The binder, a nanobody, covers a patch of helix and the adjoining loop on a DUF4375 domain-containing protein from Planococcus. The patch mixes hydrophobic side chains and glycines with polar and charged residues. All structures and outcomes here are computed predictions, and none has been measured.

Target sequence: MTADDIWNAMVDLISGMDYPTGDAVKDEAFLLFQFHSAMEGGGHESFLNLFEEDIEKVGPSTFFHGLIQSLIRIGGAAYAEIEKKYGLPLWQGYKALEEGGLEEEAFYVLIEKADKKYTALDPQMDRLLKTYFEELYGKRGSS

Starting binder: DVQLVESGGGLVQPGGSLRLSCAASESISEDDITAWYRQGPGEQRELVAVIFILDLIVYADSVKGRFTISRDNAKNMVYLLMSNLRPEDTAVYYCNRGANGPWGQGTQVTVSS

Folding the sequences together gives this model.
Amino acid sequence: MTADDIWNAMVDLISGMDYPTGDAVKDEAFLLFQFHSAMEGGGHESFLNLFEEDIEKVGPSTFFHGLIQSLIRIGGAAYAEIEKKYGLPLWQGYKALEEGGLEEEAFYVLIEKADKKYTALDPQMDRLLKTYFEELYGKRGSS
Amino acid sequence: DVQLVESGGGLVQPGGSLRLSCAASESISEDDITAWYRQGPGEQRELVAVIFILDLIVYADSVKGRFTISRDNAKNMVYLLMSNLRPEDTAVYYCNRGANGPWGQGTQVTVSS
Repeated sequence: MTADDIWNAMVDLISGMDYPTGDAVKDEAFLLFQFHSAMEGGGHESFLNLFEEDIEKVGPSTFFHGLIQSLIRIGGAAYAEIEKKYGLPLWQGYKALEEGGLEEEAFYVLIEKADKKYTALDPQMDRLLKTYFEELYGKRGSS
Repeated sequence: DVQLVESGGGLVQPGGSLRLSCAASESISEDDITAWYRQGPGEQRELVAVIFILDLIVYADSVKGRFTISRDNAKNMVYLLMSNLRPEDTAVYYCNRGANGPWGQGTQVTVSS
């Protein structure tokens, strides 16, 4: 199997998932894939929109801690540092804007800062995820 | 409801400095955003600076490099240190905490030669 074949297989698996599944491995793969996809499409605002309900259910501190640890595990320490600095403030701004407590302008300045730091690391996330999926798929096939 | 009281305003000359204070009547939640706004004569209120959780800070372009927002949670205080003041900084300055409170009376800052 090529790296592209493994990538496409993981995309198909994730597209069919009813997240959260309760399987820690599948849920991590889903989160990392959807994080990357959302960041490519619309940055941190897109990611917050996508995971708003899950963040509310789990709690923002717990959720972002999990994302940060997952990013570290795949070798994405630089990405983890972005989310460590910006994750909770971005959630705070997102909810405050929704509730009428903050001017839209201030939230989008914060979004722009975080998104610029993320894109400055391009294309490292794509490579990290391909390697992660290759290892994950190979281990599942062996086990 | 948390009441916020602004203080520290006054008359200063161009190039001068002032420190504004935002005092809360009750304990401040770390989850609350604190922002400074200002409203000049005949103008709409505009954002000056915001401090988020984890002390992440955003400034309006017009004050960047001249103003510093800070917070002391133990004293229930947020500050705005204004340096190199200009006549266009003349305004009533207000602090607000997200969705948790109404606007206070503000504190007047007048920069005049």

Numbering runs sequentially along each chain, not by an antibody scheme. Substitutions are always in the binder, and each step builds on, and is compared with, the best design so far.

## Step 1

Problem. In CDR2, Phe52 packs against target Pro89, Gly93, Leu102 and Leu110, while Gly98 in CDR3 grazes target Gly101. Is the binder predicted to bind better with Phe52Ser/Gly98Asn?

Solution. No, far worse, and the variant cannot be placed reliably. Serine probably leaves a hydrophobic hollow empty, though the two substitutions cannot be judged separately.

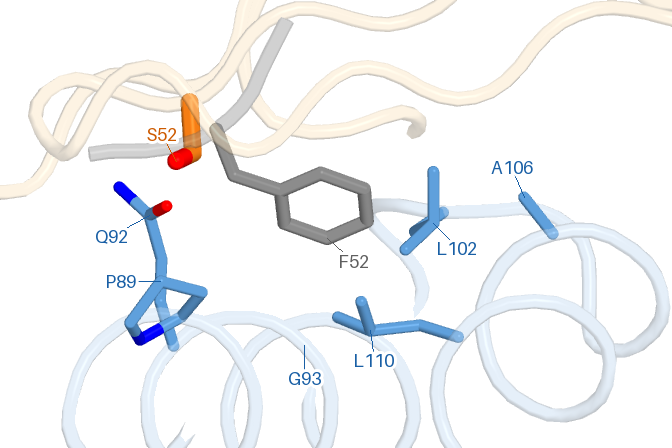
Phe52Ser laid onto the earlier pose near target Pro89, Leu102 and Leu110, with the old side chain gray, the new one orange and target residues blue. In every panel, a dashed line is a polar contact in that particular model; only those that persist from model to model count as bonds in the text.

## Step 2

Problem. Val58 in CDR2 rests on target Val109. What happens to predicted binding with Val58Leu?

Solution. It weakens, and the pose becomes uncertain. Leucine may be too long to fit against this helix.

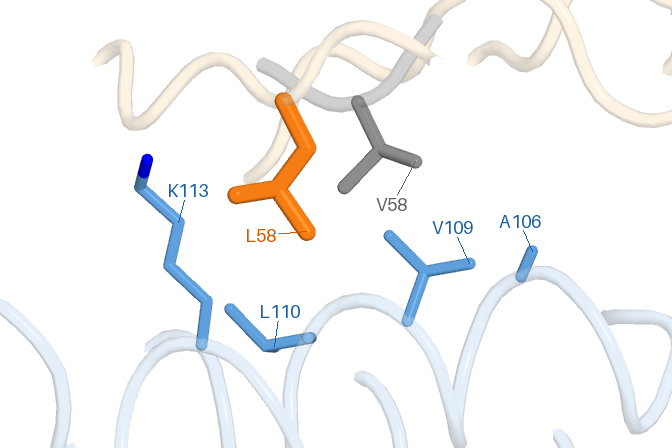
Val58Leu beside target Ala106, Val109, Leu110 and Lys113.

## Step 3

Problem. Leu54 in CDR2 touches target Pro89. Does Leu54Phe sacrifice predicted binding strength?

Solution. Yes, strength is lost. Yet the ring adds target Leu88, and the backbones of binder Glu30 and Asp32 gain hydrogen bonds to target Gln92. The contacts do not explain the loss.

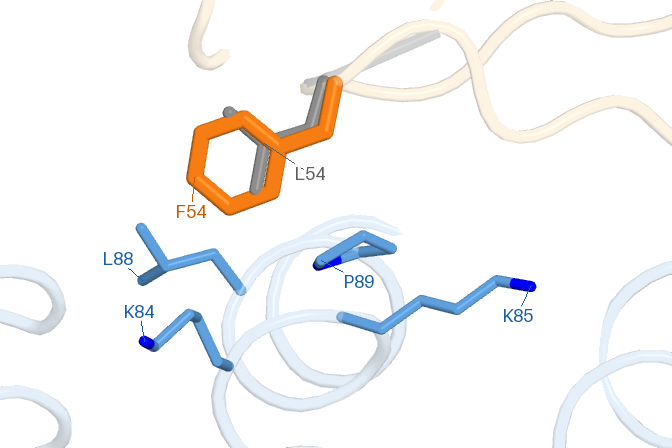
Leu54Phe beside target Lys84, Lys85, Leu88 and Pro89.

## Step 4

Problem. Asp31 in CDR1 and Ile57 in CDR2 make backbone hydrogen bonds to target Gln92 and Lys113, respectively. Is binding predicted to be better with Asp31Glu/Ile57Thr?

Solution. Yes, better, and both are carried forward. Thr57 keeps its bond. Glu31 only brushes target Gln92, which now bonds to the backbones of binder Glu30 and Asp32. CDR1 may sit more favorably, but those bonds also appeared in step 3, and neither substitution can take sole credit.

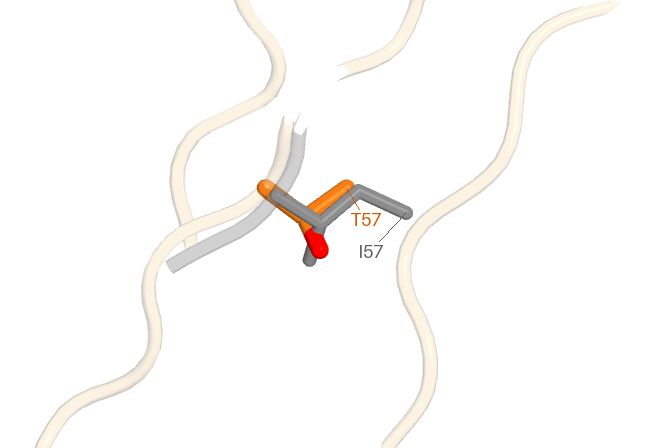
Ile57Thr, with no target residue close enough to be drawn.

## Step 5

Problem. Phe52 now contacts target Pro89, Gln92, Gly93, Leu102 and Leu110. What happens to modelled binding if we go with Phe52Tyr?

Solution. It gets weaker. Tyrosine keeps all these neighbors except Gln92. Its hydroxyl is probably a poor match for the largely nonpolar hollow.

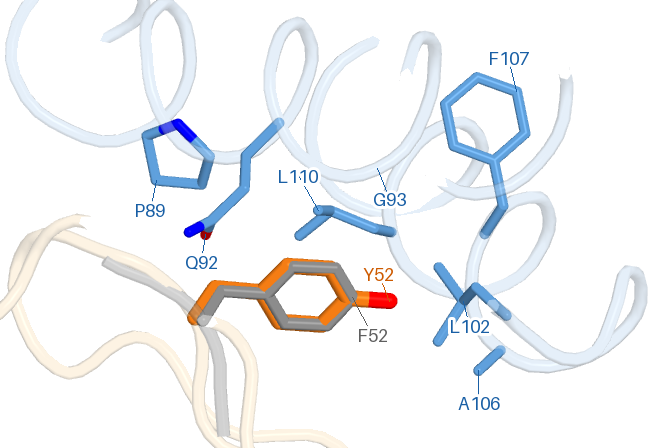
Phe52Tyr among target Pro89, Gly93, Leu102, Phe107 and Leu110.

## Step 6

Problem. Phe52 still lies between target Pro89, Leu102 and Leu110. Does Phe52Trp cost predicted strength?

Solution. Yes, a great deal. Tryptophan reaches target Ala106 and Phe107 but leaves Leu102. Binder Glu30 and Asp32 lose their bonds to target Gln92, and framework Leu47 parts from target Glu103. The larger ring seems to push the binder out of position.

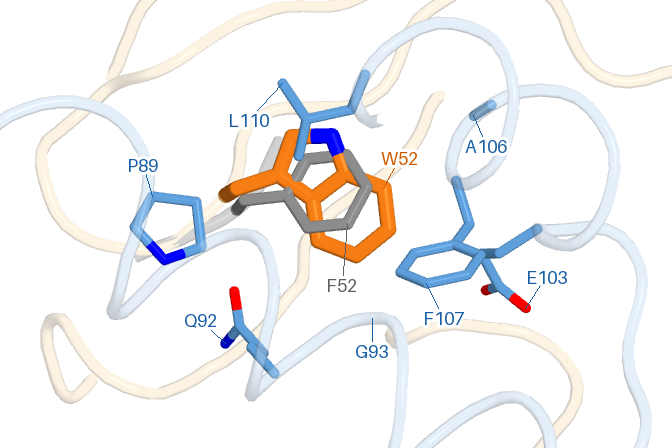
Phe52Trp among target Pro89, Gln92, Ala106, Phe107 and Leu110.

## Step 7

Problem. Leu54 lies on target Pro89, and Val58 on target Ala106 and Val109. Is the binder expected to bind better with Leu54Asn/Val58Thr?

Solution. No, worse. Asn54 only skims target Lys84, Leu88 and Pro89, while Thr58 keeps Val109 alone. Both put polar groups against nonpolar surface, so either could be responsible.

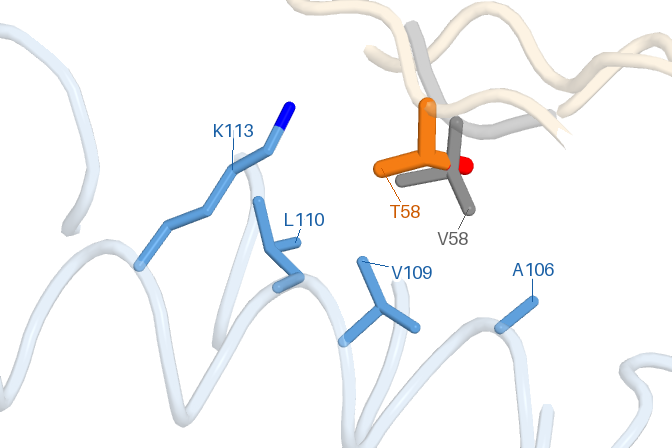
Val58Thr beside target Ala106, Val109, Leu110 and Lys113.

## Step 8

Problem. Ala99 in CDR3 nestles against target Gly101, and their backbones share a hydrogen bond. What happens to predicted binding with Ala99Thr?

Solution. It weakens. Threonine hardly meets Gly101 and loses that bond, and binder Asp32 loses its bond to target Gln92. Branching next to the backbone may hinder a close approach to the loop.

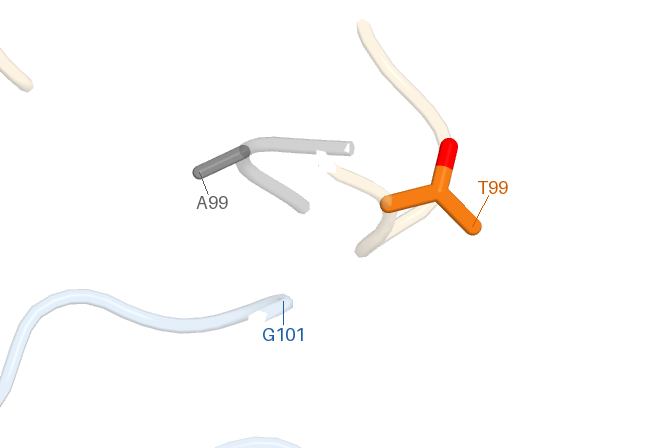
Ala99Thr near target Gly101, with the old binder laid onto the new pose.

## Step 9

Problem. Leu56 in CDR2 packs against target Lys85, Tyr86, Pro89 and Leu110. Does Leu56Phe sacrifice computed binding strength?

Solution. Yes, strength drops. The ring touches the same residues, so the contacts offer no explanation, though its bulk may fit less comfortably.

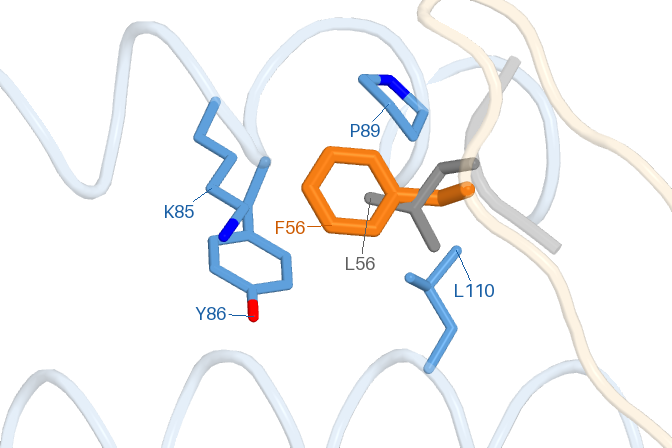
Leu56Phe among target Lys85, Tyr86, Pro89 and Leu110.

## Step 10

Problem. The backbone of Asp32 in CDR1 hydrogen-bonds to target Gln92. Is predicted binding better with Asp32His?

Solution. Yes, better, and His32 is kept. It makes the same bond, so the contacts do not account for the gain. Removing a negative charge may help against this acidic target.

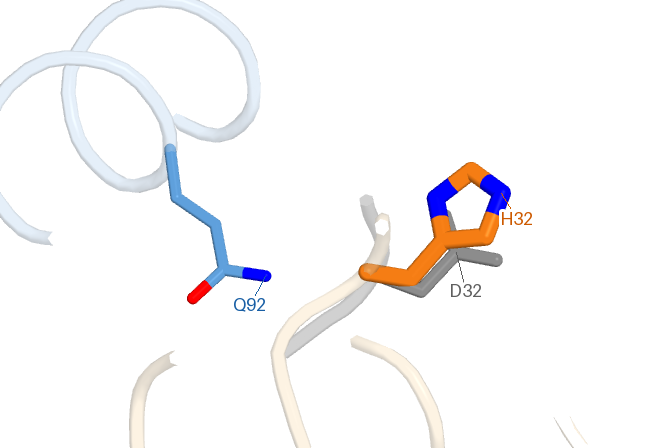
Asp32His beside target Gln92.

## Step 11

Problem. Ile53 in CDR2 packs against target Leu88, Pro89 and Gln92, and its backbone bonds to Gln92. What happens to modelled binding with Ile53Ala?

Solution. It gets weaker. Alanine keeps the bond but no longer packs against Gln92, and binder Thr57 loses its bond to target Lys113. The smaller side chain may let CDR2 shift in this design.

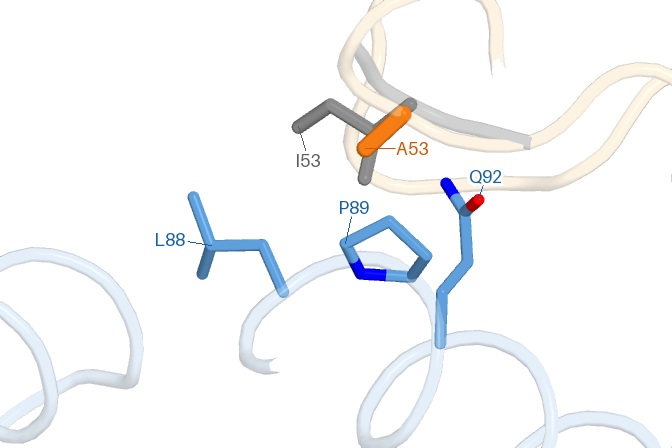
Ile53Ala beside target Leu88, Pro89 and Gln92.

## Step 12

Problem. Phe52 contacts target Pro89, Gly93, Leu102 and Leu110, and the Thr57 backbone bonds to target Lys113. Does Phe52Leu/Thr57Ile give up predicted strength?

Solution. Yes, by a wide margin. Leu52 gains target Gln92 but loses Gly93 and Leu102, Ile57 only grazes Lys113, and binder Leu56 leaves target Lys85. Losing the ring is the likelier cause, given the other results at position 52, but it is not isolated here.

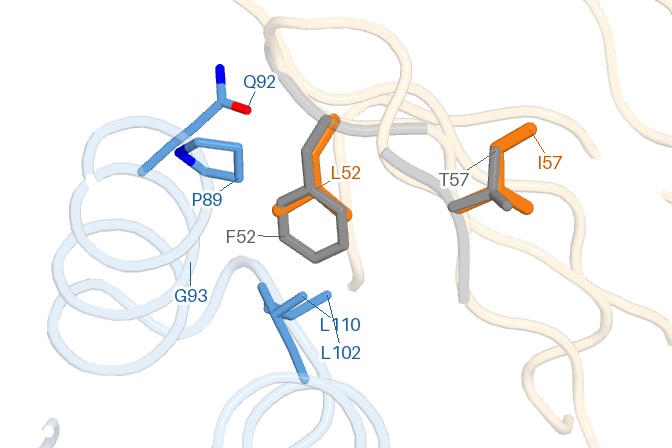
Phe52Leu/Thr57Ile, with target Pro89, Gln92, Gly93, Leu102 and Leu110 drawn.

## Step 13

Problem. Thr57 meets target Lys113 through a backbone hydrogen bond. Is the binder predicted to bind better with Thr57Gln?

Solution. No, about the same, so Thr57 stays. Glutamine makes only a glancing contact with Lys113, suggesting that the bond contributes little.

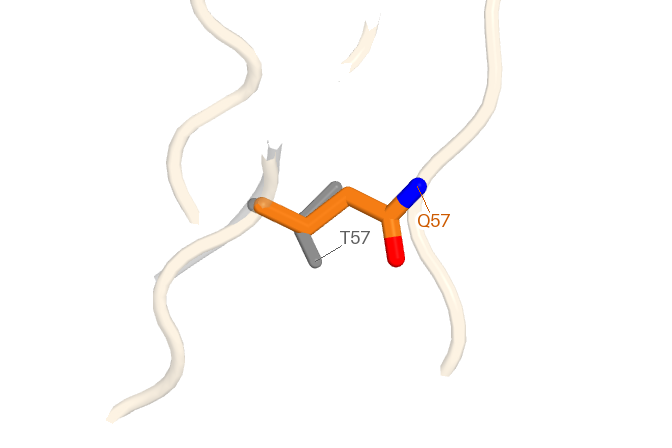
Thr57Gln, with no target residue near enough to be drawn.

## Step 14

Problem. Leu56 touches target Lys85, Tyr86, Pro89 and Leu110, and Ala99 packs against and bonds to target Gly101. What happens to predicted binding with Leu56Val/Ala99Lys?

Solution. It improves, and both are carried forward. Val56 gives up target Leu110, which binder Val58 picks up. Lys99 keeps the backbone bond, lies along target Gly100, Gly101 and Glu103, and forms a salt bridge with Glu103. That charge pairing is a plausible cause, though neither substitution is tested alone.

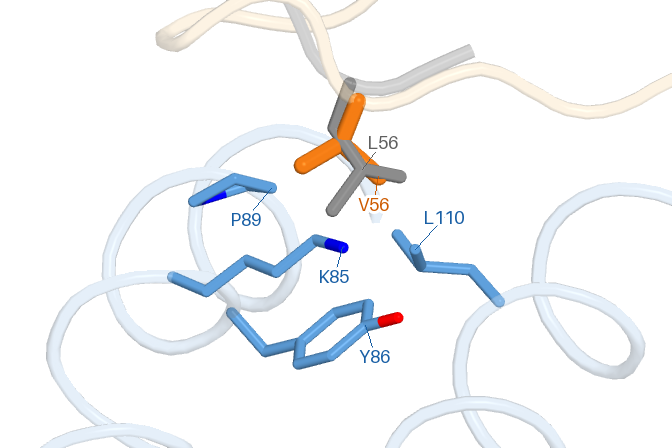
Leu56Val beside target Lys85, Tyr86, Pro89 and Leu110.

## Step 15

Problem. In this updated design, Ile53 still packs against target Leu88, Pro89 and Gln92 and bonds to Gln92. Does Ile53Ala sacrifice predicted strength here?

Solution. No, strength is roughly preserved, and with no gain Ile53 stays. Alanine again loses only its packing against Gln92, but unlike in step 11, binder Thr57 keeps its bond. The substitutions from step 14 may make the interface more forgiving.

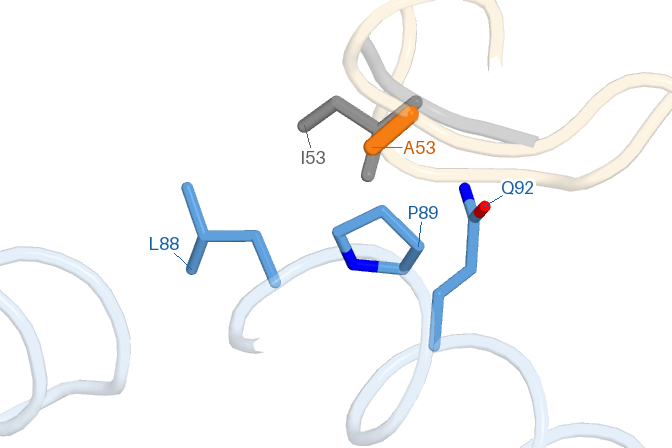
Ile53Ala with target Leu88, Pro89 and Gln92.

## Step 16

Problem. Lys99 lies along target Gly100 and Gly101, bonds to the Gly101 backbone and pairs with target Glu103. Is binding expected to be better with Lys99Tyr?

Solution. No, worse. Tyrosine merely brushes Gly101, losing the salt bridge and backbone bond. Binder Asn100 also loses its contact with target Gly100 and its bond to the backbone of target Glu99. A slim, positive side chain probably suits this acidic loop better than a bulky ring.

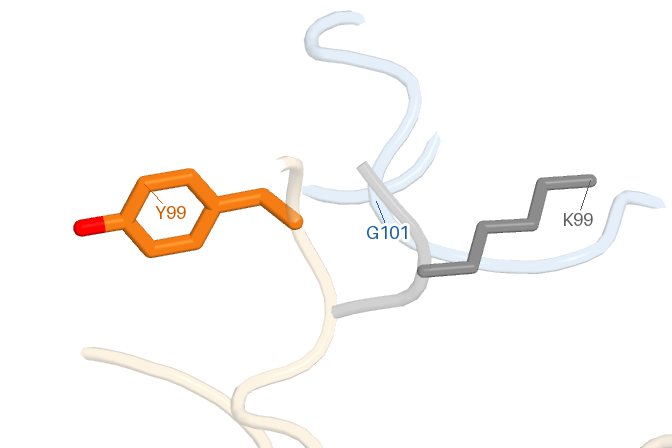
Lys99Tyr near target Gly101, with the old binder laid onto the new pose.

## What the predictions favor

The best design overall comes from step 14 and carries Asp31Glu/Asp32His/Leu56Val/Ile57Thr/Ala99Lys. It is predicted to bind far better than the start, with a confidently modelled interface.

Final binder: DVQLVESGGGLVQPGGSLRLSCAASESISEEHITAWYRQGPGEQRELVAVIFILDVTVYADSVKGRFTISRDNAKNMVYLLMSNLRPEDTAVYYCNRGKNGPWGQGTQVTVSS

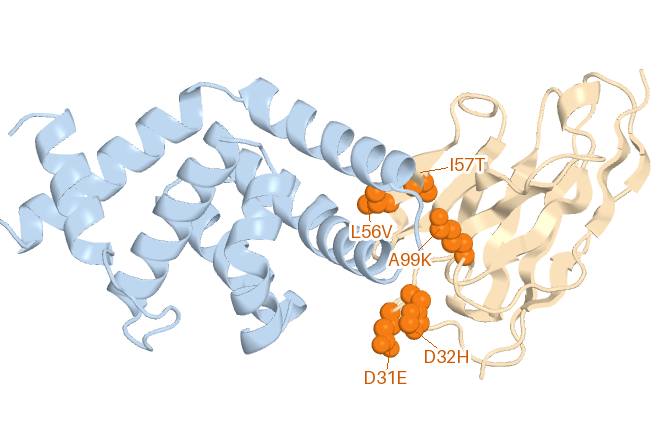
The whole final complex, with the target pale blue, the binder pale orange and side chains that differ from the start as orange spheres.

Above all, the predictions favor phenylalanine at binder position 52, among target Pro89, Gly93, Leu102 and Leu110. Around it they favor modest aliphatic side chains: Leu54 and Val56 against target Pro89, and Val58 against target Ala106, Val109 and Leu110. Binder Ile53 is the safer choice at its position, although alanine is tolerated in the final design.

Target Gln92 takes backbone hydrogen bonds from binder Glu30, Glu31 and Ile53 in the final model. Histidine is preferred to aspartate at binder position 32, while position 57 accepts threonine or glutamine. At the target's loop, the predictions favor binder Lys99 paired with target Glu103, supported by binder Asn100 and framework Tyr37 and Leu47.

They argue against replacing the binder's Phe52, adding bulk at 54, 56 or 58, making 54 and 58 polar together, or placing threonine or tyrosine at 99.